Designing a minibinder against 5-formyltetrahydrofolate cyclo-ligase

How can one small protein complement positive charges, exposed backbone and oily rings all at once? This site on 5-formyltetrahydrofolate cyclo-ligase from Gammaproteobacteria presents all three, in an arginine-rich helix, a glycine-rich loop and several aromatic side chains. All structures and outcomes here are computed rather than measured.

The target sequence: MEDLPLSKAVIRRDMRSRRRALPASKRQQAAEAVTRQLASLALWQRARRIAVYHANDGEIDPTPLVRDLRRAGKTPYLPIIQTDSSLRFAAWEADQPLIDNRFGIPEPGGKSLPASALDIILLPLVAWDLRGNRLGMGGGFYDRALESAADVIKMGLAYDCQQLPALPSQPWDVPLDFVVTESALYQCQGHT

The starting binder, 89 residues long: MSSSGDLDANPEEGRRALRIIELLIRVAERLGDRETIRRLEAIRRALESGRISIDEAISRSAEVFYEIIAKYPKVPDPDLKELYNQLHR

The two are predicted to dock like this:
């Protein structure tokens, strides 16, 4: 009997393939569309400390968001990997160079804050659903950071093609509050 | 879930899991951490024999990764960048 598993490995394969197939022009259009949608959102306008990420593997590029934040007088934050592998966050100043950490990841050099000090964390993802479940690469970096940050608004940046009707979840998983795609902002229903 | 077909049905994810394990073994070898090498080899055998899924192998390997970087926080290694990239996101 052949099983047709909805395993995380199958989902990752399929969704990463869809994401990689997007043309560069569509990726650029999605980054601009996400930026425009967030710019008009009141909780985004009120937020002071917003963490972003470095785009990788076809993820939505937050560069237009970063430019928009700086034009509004806000400094974005980037994650800093601690010696115990937990995440903290530091201001990404426009005029200061980033310093590669021991993993080759460019990090800001300033004072770090815990995730709980942020207003909004933007997360990349491989797959998402309307309940706010997300699937990443399995390393758990953001999952570890989110354990102690219940009040921080968690926003996934994603393409529409990464949406599934349902993802597996555990009772201890912390759902996203929003997913923002090239077409819409979704307020997630959360877990019950 | 059929564990024997997981690697065959998911070749890209299977290669990623095996690559993570391979890189961790190389790091542990350079550190002289024989117990960690044996643990990683057991994870690889369990994955290749189908006793655990790709997802379980990645989860166990991530745990080993975090234990290594906590135990040896200042030791550089040429494979840490690729390990982070394979596990991050």
């Amino acid at each position: 009997m052949e099983d047709l598993p909805l395993s995380k490995a199958v989902i990752r394969r399929d969704m990463r393939s869809r994401r990689r197939a997007l043309p560069a022009s569509k990726r650029q259009q999605a980054a601009e569309a996400v930026t425009r949608q967030l710019a008009s959102l009141a909780l985004w306008q009120r937020a002071r400390r917003i963490a972003v990420y470095h785009a990788n593997d076809g993820e939505i590029d937050p560069t237009p968001l970063v430019r928009d934040l700086r034009r509004a007088g806000k400094t974005p934050y980037l994650p800093i990997i601690q010696t115990d592998s937990s995440l903290r966050f530091a201001a990404w100043e426009a005029d200061q160079p980033l310093i590669d950490n021991r993993f080759g990841i460019p990090e800001p050099g300033g004072k770090s804050l815990p995730a709980s000090a942020l207003d909004i964390i933007l997360l990349p993802l491989v797959a998402w659903d309307l309940r706010g479940n997300r699937l990443g690469m399995g390393g758990g970096f953001y999952d570890r950071a989110l354990e102690s940050a219940a009040d921080v608004i968690k926003m996934g940046l994603a393409y529409d093609c990464q949406q599934l009707p349902a993802l597996p979840s555990q009772p201890w998983d912390v759902p996203l509050d929003f997913v923002v795609t090239e077409s819409a902002l979704y307020q997630c229903q959360g877990h019950t | 879930m059929s564990s024997s077909g997981d690697l065959d049905a998911n070749p890209e994810e299977g290669r990623r899991a095996l690559r993570i394990i391979e890189l961790l073994i190389r790091v542990a070898e350079r550190l002289g951490d024989r117990e960690t090498i044996r643990r990683l080899e057991a994870i690889r055998r369990a994955l290749e024999s189908g006793r655990i899924s790709i997802d379980e192998a990645i989860s166990r390997s991530a745990e080993v990764f975090y234990e290594i970087i906590a135990k040896y926080p200042k030791v550089p290694d040429p494979d840490l960048k690729e390990l982070y990239n394979q596990l991050h996101r």

Each variant is made from the reference, the best binder so far, and compared with it.

Does Leu80Phe + Asn85Trp reduce binding to the target? No, it is predicted to increase it. The binder's Leu80 rests on target Phe103, while Phe80 also reaches Arg102. In the same helix, Asn85 only grazes target Ile105, whereas Trp85 lies against both Ile105 and Asn56. Larger rings plausibly bury more surface, though neither edit can be credited alone. Both enter the reference.

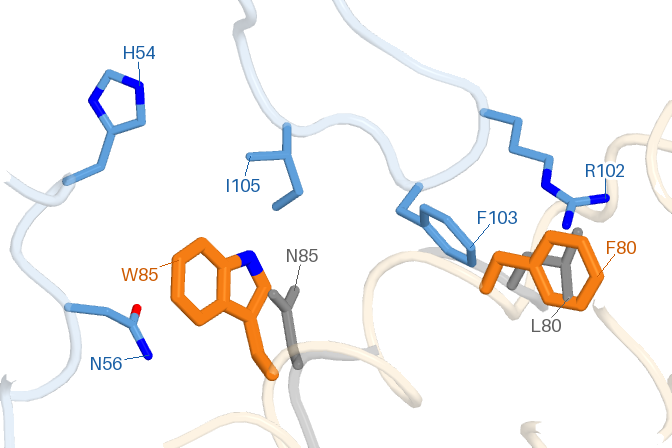
Leu80Phe + Asn85Trp, with old side chains gray, new ones orange and target residues blue, including Asn56, Arg102, Phe103 and Ile105. Here and below, any dashes link polar atoms that lie close in one sampled model; the text counts only contacts that most of the models share.

Would the Ile69Arg + Lys74Arg variant bind more weakly than the reference, or more strongly? Much more weakly, the prediction says. The binder's helical Ile69 nestles against target Ser85, Arg102 and Phe103. Arg69 hydrogen-bonds to the target's Thr83 backbone but leaves Phe103 and brings positive charge near Arg102. Binder Phe65 and Tyr72 lose contacts too. Loop position 74 hardly meets the target either way, so lost packing and repulsion at 69 are plausible but unproven causes. Both edits are dropped.

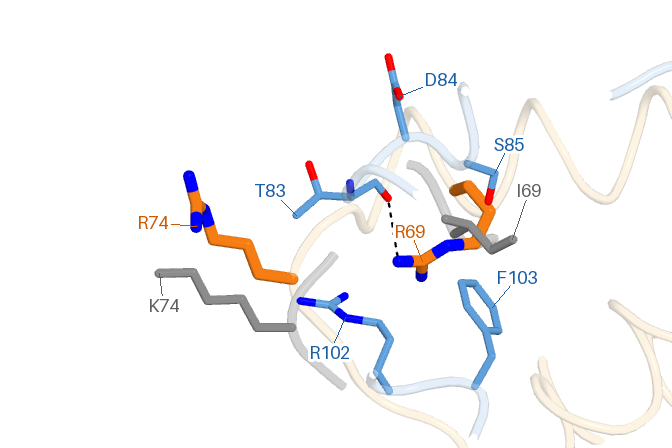
Ile69Arg + Lys74Arg beside target Thr83, Ser85, Arg102 and Phe103.

Does the Tyr66Arg + Phe80Tyr variant lose affinity? No, predicted affinity is preserved. On the binder's fourth helix, Arg66 keeps the tyrosine's hydrogen bond to the target's Gly139 backbone and its packing with Ser85 and Arg144, but loses Phe141 and places like charge near Arg144. Binder Tyr80 holds target Phe103 but releases Arg102. Elsewhere, binder Glu13 and Asp55 lose their salt bridges to target Arg12. The surviving contacts apparently suffice, and the reference stands.

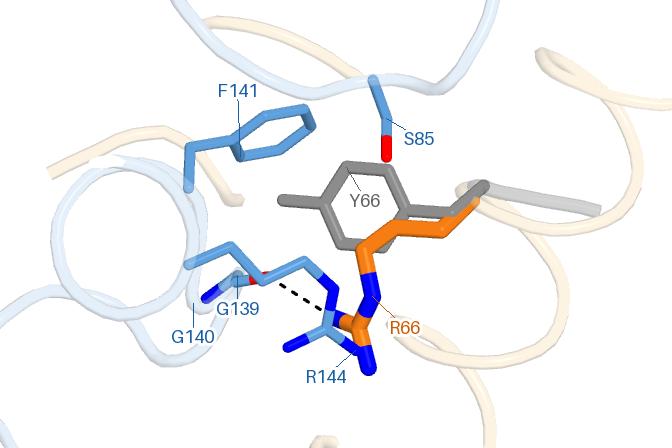
Tyr66Arg with target Ser85, Gly139, Phe141 and Arg144.

What is the verdict on Lys74Thr? Neutral, with modelled binding about the same. Both side chains merely brush target Arg102 from a binder loop, so the lysine probably contributes little. The edit is not kept.

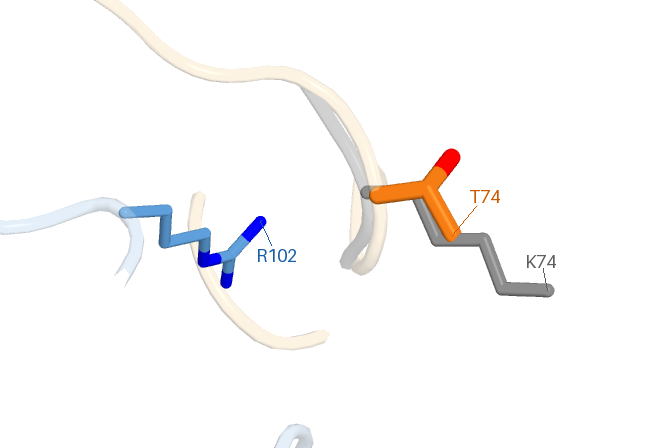
Lys74Thr near target Arg102.

Does Glu13Val + Asp55Met reduce binding? Yes, predicted binding falls sharply. In the reference, Glu13 on the binder's second helix forms salt bridges with target Arg12 and Arg16. Asp55, on its fourth helix, pairs with target Arg12 and hydrogen-bonds to the backbone of Lys8 and Ala9. Nonpolar side chains can do none of this, which may explain the loss. The variant cannot be placed reliably on the target, so its contacts are unknown, and it is discarded.

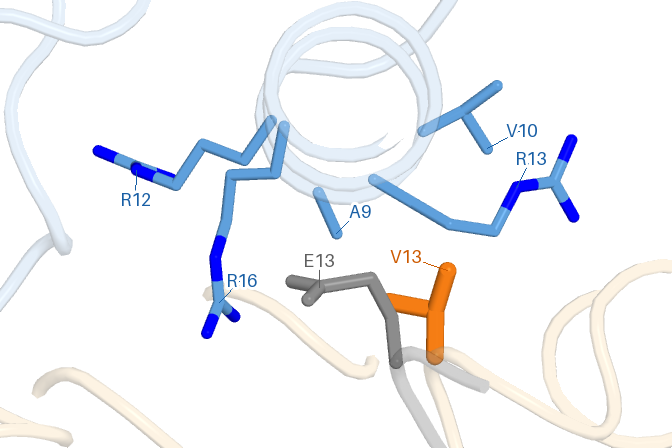
Glu13Val with target Ala9, Arg12 and Arg16.

Would Asp55Leu bind more weakly than the reference, or more strongly? Far more weakly, by the computation. Leucine still touches target Lys8 but gives up the backbone hydrogen bonds and the Arg12 salt bridge, while binder Ala9 and Ile54 also lose contacts. Target Lys8 and Ala9 begin a helix, where free backbone NH groups welcome a carboxylate. Since the salt bridge disappears harmlessly in Tyr66Arg + Phe80Tyr, this helix capping is probably the greater loss. Asp55 stays.

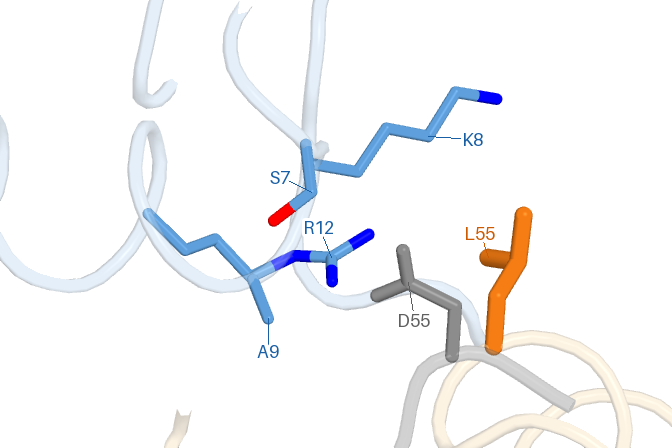
Asp55Leu beside target Ser7, Lys8, Ala9 and Arg12.

Does the Tyr72Gln variant lose affinity? No, affinity is expected to hold. This binder loop residue hydrogen-bonds to target Arg102 through its own backbone, as glutamine also does, so the ring seems dispensable. The reference is unchanged.

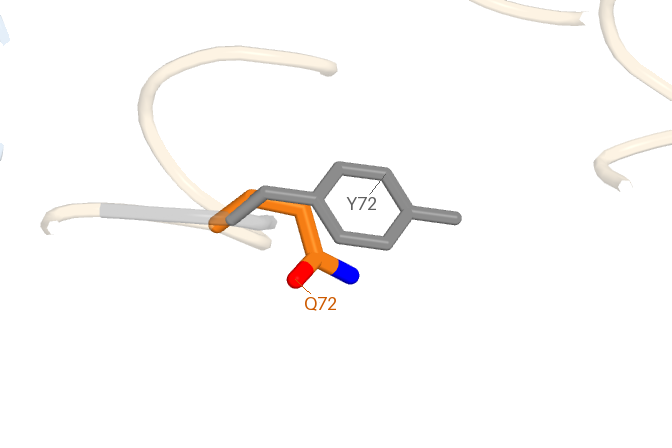
Tyr72Gln, with no target residue close enough to be drawn.

What is the verdict on Tyr66Arg + Trp85Ala? Neutral, with little change in predicted binding. Binder Arg66 again keeps the bond to target Gly139 and loses Phe141, while Ala85 gives up the packing against target Asn56 and Ile105. The contacts do not explain why this costs so little, but tryptophan appears inessential in this combination. Neither edit is adopted.

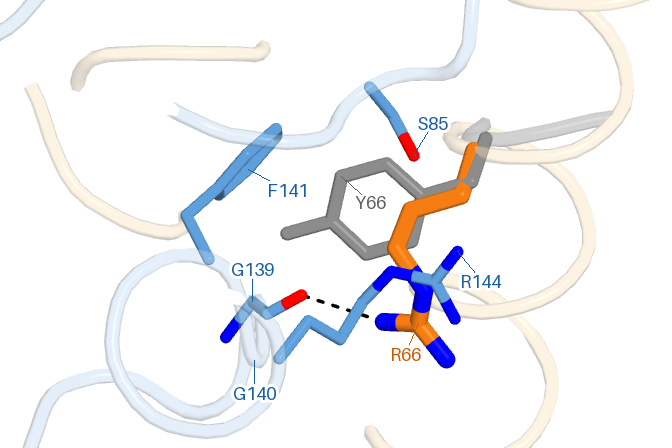
Tyr66Arg among target Ser85, Gly139, Phe141 and Arg144.

Does Asn10Asp + Lys81His reduce binding? No, computed binding holds. In a binder loop, Asp10 firms up the asparagine's faint contacts, lying against target Ala9 and Arg13 and hydrogen-bonding to the Val10 backbone. On the binder's last helix, His81 retains the lysine's contacts with target Phe103 and Gly104 and adds a bond to the Phe103 backbone. The new bonds may only repay the cost of displacing water. The reference stays as it is.

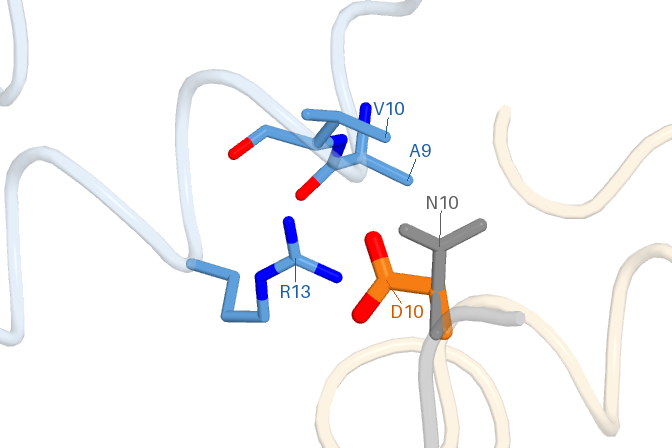
Asn10Asp with target Ala9, Val10 and Arg13.

Would Arg89Gly bind more weakly than the reference, or more strongly? More strongly, according to the prediction. The binder's terminal Arg89 forms a salt bridge with target Glu59, bonds to the His54 and Met137 backbones, and presses against Pro124. Glycine only skims this region, including target Arg134 and Met137. The contacts alone do not explain the gain, though a bulky charged side chain may be costly to fit here. Gly89 joins the reference.

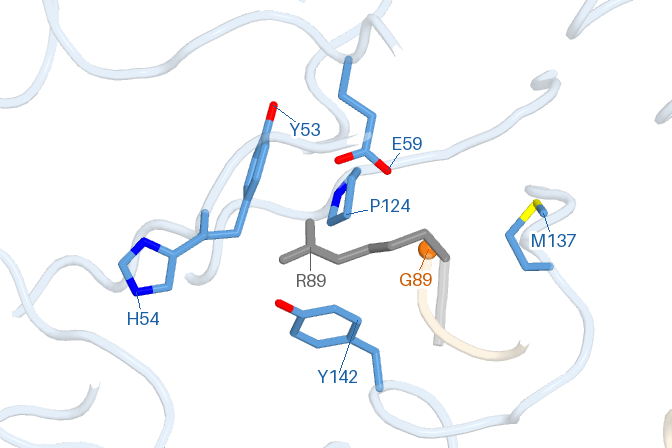
Arg89Gly amid target His54, Glu59, Pro124 and Met137.

Does the Tyr66Arg + His88Leu variant lose affinity? No, it gains predicted affinity. In the binder's tail, Leu88 meets target Phe141 and Tyr142 as histidine does, and a nonpolar side chain may suit those rings better. Binder Arg66 loses a hydrogen bond to target Arg144 but keeps the bond to Gly139 and, this time, the contact with Phe141. Its earlier neutral pairings hint that Leu88 matters, although neither edit is tested alone. Both are carried forward.

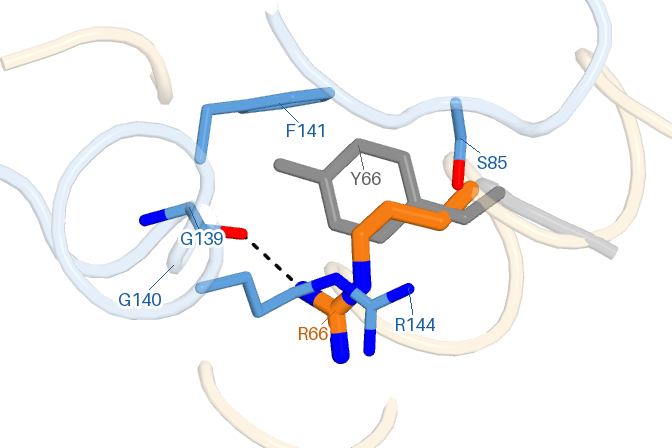
Tyr66Arg next to target Ser85, Gly139, Phe141 and Arg144.

What is the verdict on Arg66Lys + Lys74Ile? Unfavorable, with much weaker modelled binding. Binder Lys66 keeps target Ser85, Gly139 and Phe141 but leaves Arg144, which both tyrosine and arginine lie against. Their flat groups may stack there in a way lysine cannot. Binder Ile69 and Ala70 also lose packing, although other contacts form. Ile74, like the lysine it replaces, scarcely reaches target Arg102, but it could alter the binder's loop, so the cause is unresolved. Both edits are rejected.

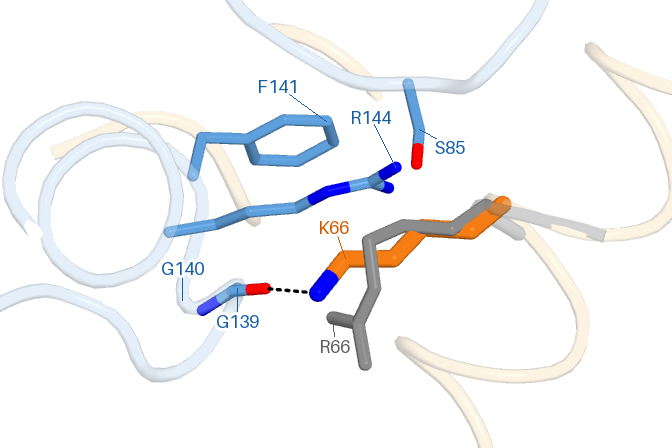
Arg66Lys with target Ser85, Gly139, Phe141 and Arg144.

Does Pro76Lys reduce binding? No, binding is predicted to stay level. Either residue leans on target Arg102 from a binder loop, and lysine may be flexible enough to turn its charge toward water. The reference keeps proline.

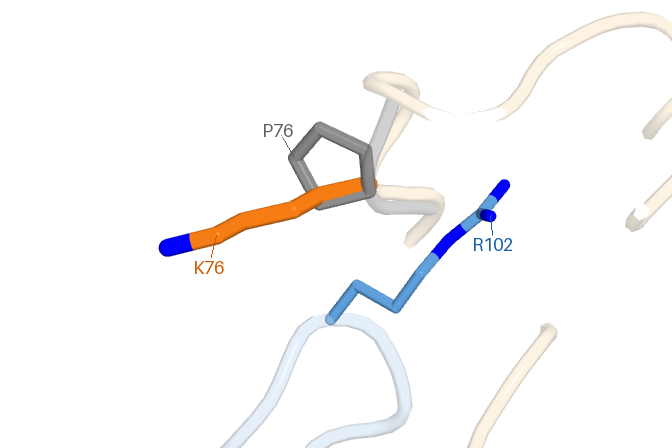
Pro76Lys beside target Arg102.

Would Leu88Arg + Gly89Arg bind more weakly than the reference, or more strongly? It is expected to bind far more weakly. Binder position 88 abandons target Phe141 and Tyr142 for His54 and Glu59. In the current reference, the binder's Gly89 backbone hydrogen-bonds to target Arg134 and Met137, and Arg89 exchanges those bonds for packing and its own salt bridge to target Glu59. Binder Ile58 and Ala62 also lose contact with the glycine-rich loop. The new ion pairs seem poor compensation for a rearranged tail, and neither edit is kept.

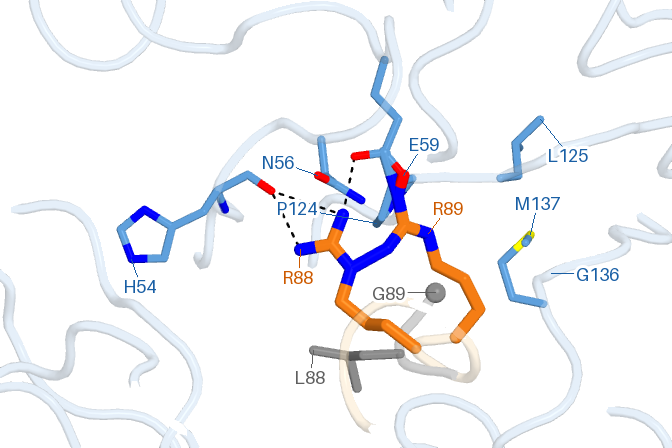
Leu88Arg + Gly89Arg with target His54, Glu59, Pro124 and Met137.

Does the Ile54Thr + Gln86Tyr variant lose affinity? Yes, predicted affinity drops. Both binder positions are helical and keep their partners, with 54 against target Ala9 and 86 just grazing target Met137. Salt bridges to target Arg12 even return, so the contacts do not account for the decline. Threonine's smaller nonpolar surface and poorer fit to helices might contribute. The reference is retained.

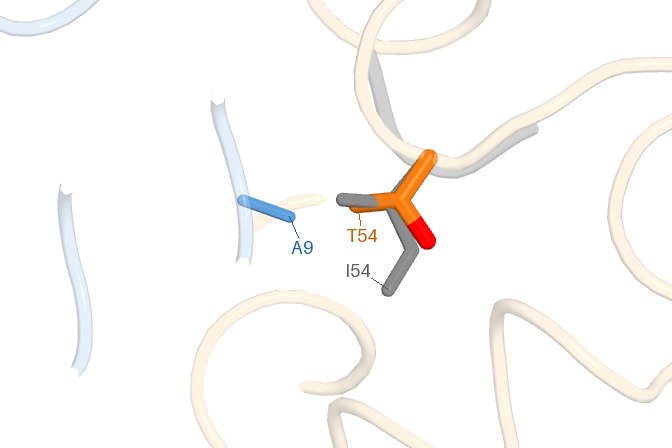
Ile54Thr next to target Ala9.

The best design carries Tyr66Arg + Leu80Phe + Asn85Trp + His88Leu + Arg89Gly. It is predicted to bind far better than the start, with a confidently modelled interface.

Its sequence: MSSSGDLDANPEEGRRALRIIELLIRVAERLGDRETIRRLEAIRRALESGRISIDEAISRSAEVFREIIAKYPKVPDPDFKELYWQLLG

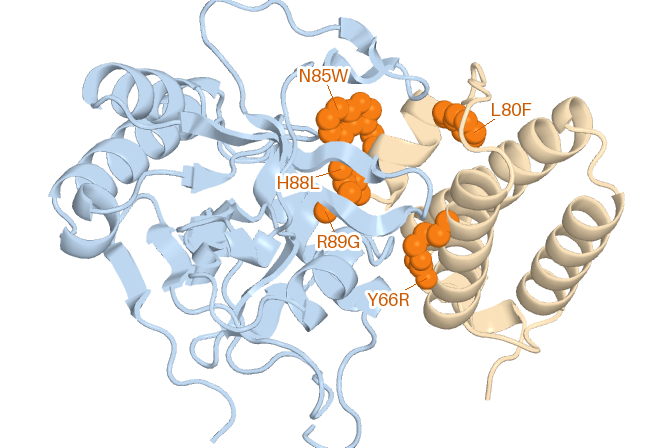
The final complex, with the target pale blue, the binder pale orange and side chains that differ from the start as orange spheres.

What, then, does this target want? At its basic helix, the predictions favor acidic partners, most clearly binder Asp55 capping the target backbone at Lys8 and Ala9, while binder Glu12 and Glu13 pair with nearby arginines. Around target Phe103, Phe141 and Tyr142, they favor nonpolar or aromatic side chains, supplied by binder Phe65, Ile69, Phe80, Tyr84 and Leu88. Binder position 66 accepts tyrosine or arginine, each reaching target Gly139 and Arg144, and the chain ends better in glycine than in arginine. Binder positions 10, 72, 74, 76, 81 and 85 each tolerate at least one replacement.

The predictions argue most directly against making Asp55 nonpolar. On the evidence of paired edits, they also caution against valine at binder position 13, arginine at 69 or 88, Lys66 with Ile74, and Thr54 with Tyr86. They favor preserving backbone hydrogen bonds and nonpolar packing over trading them for extra salt bridges.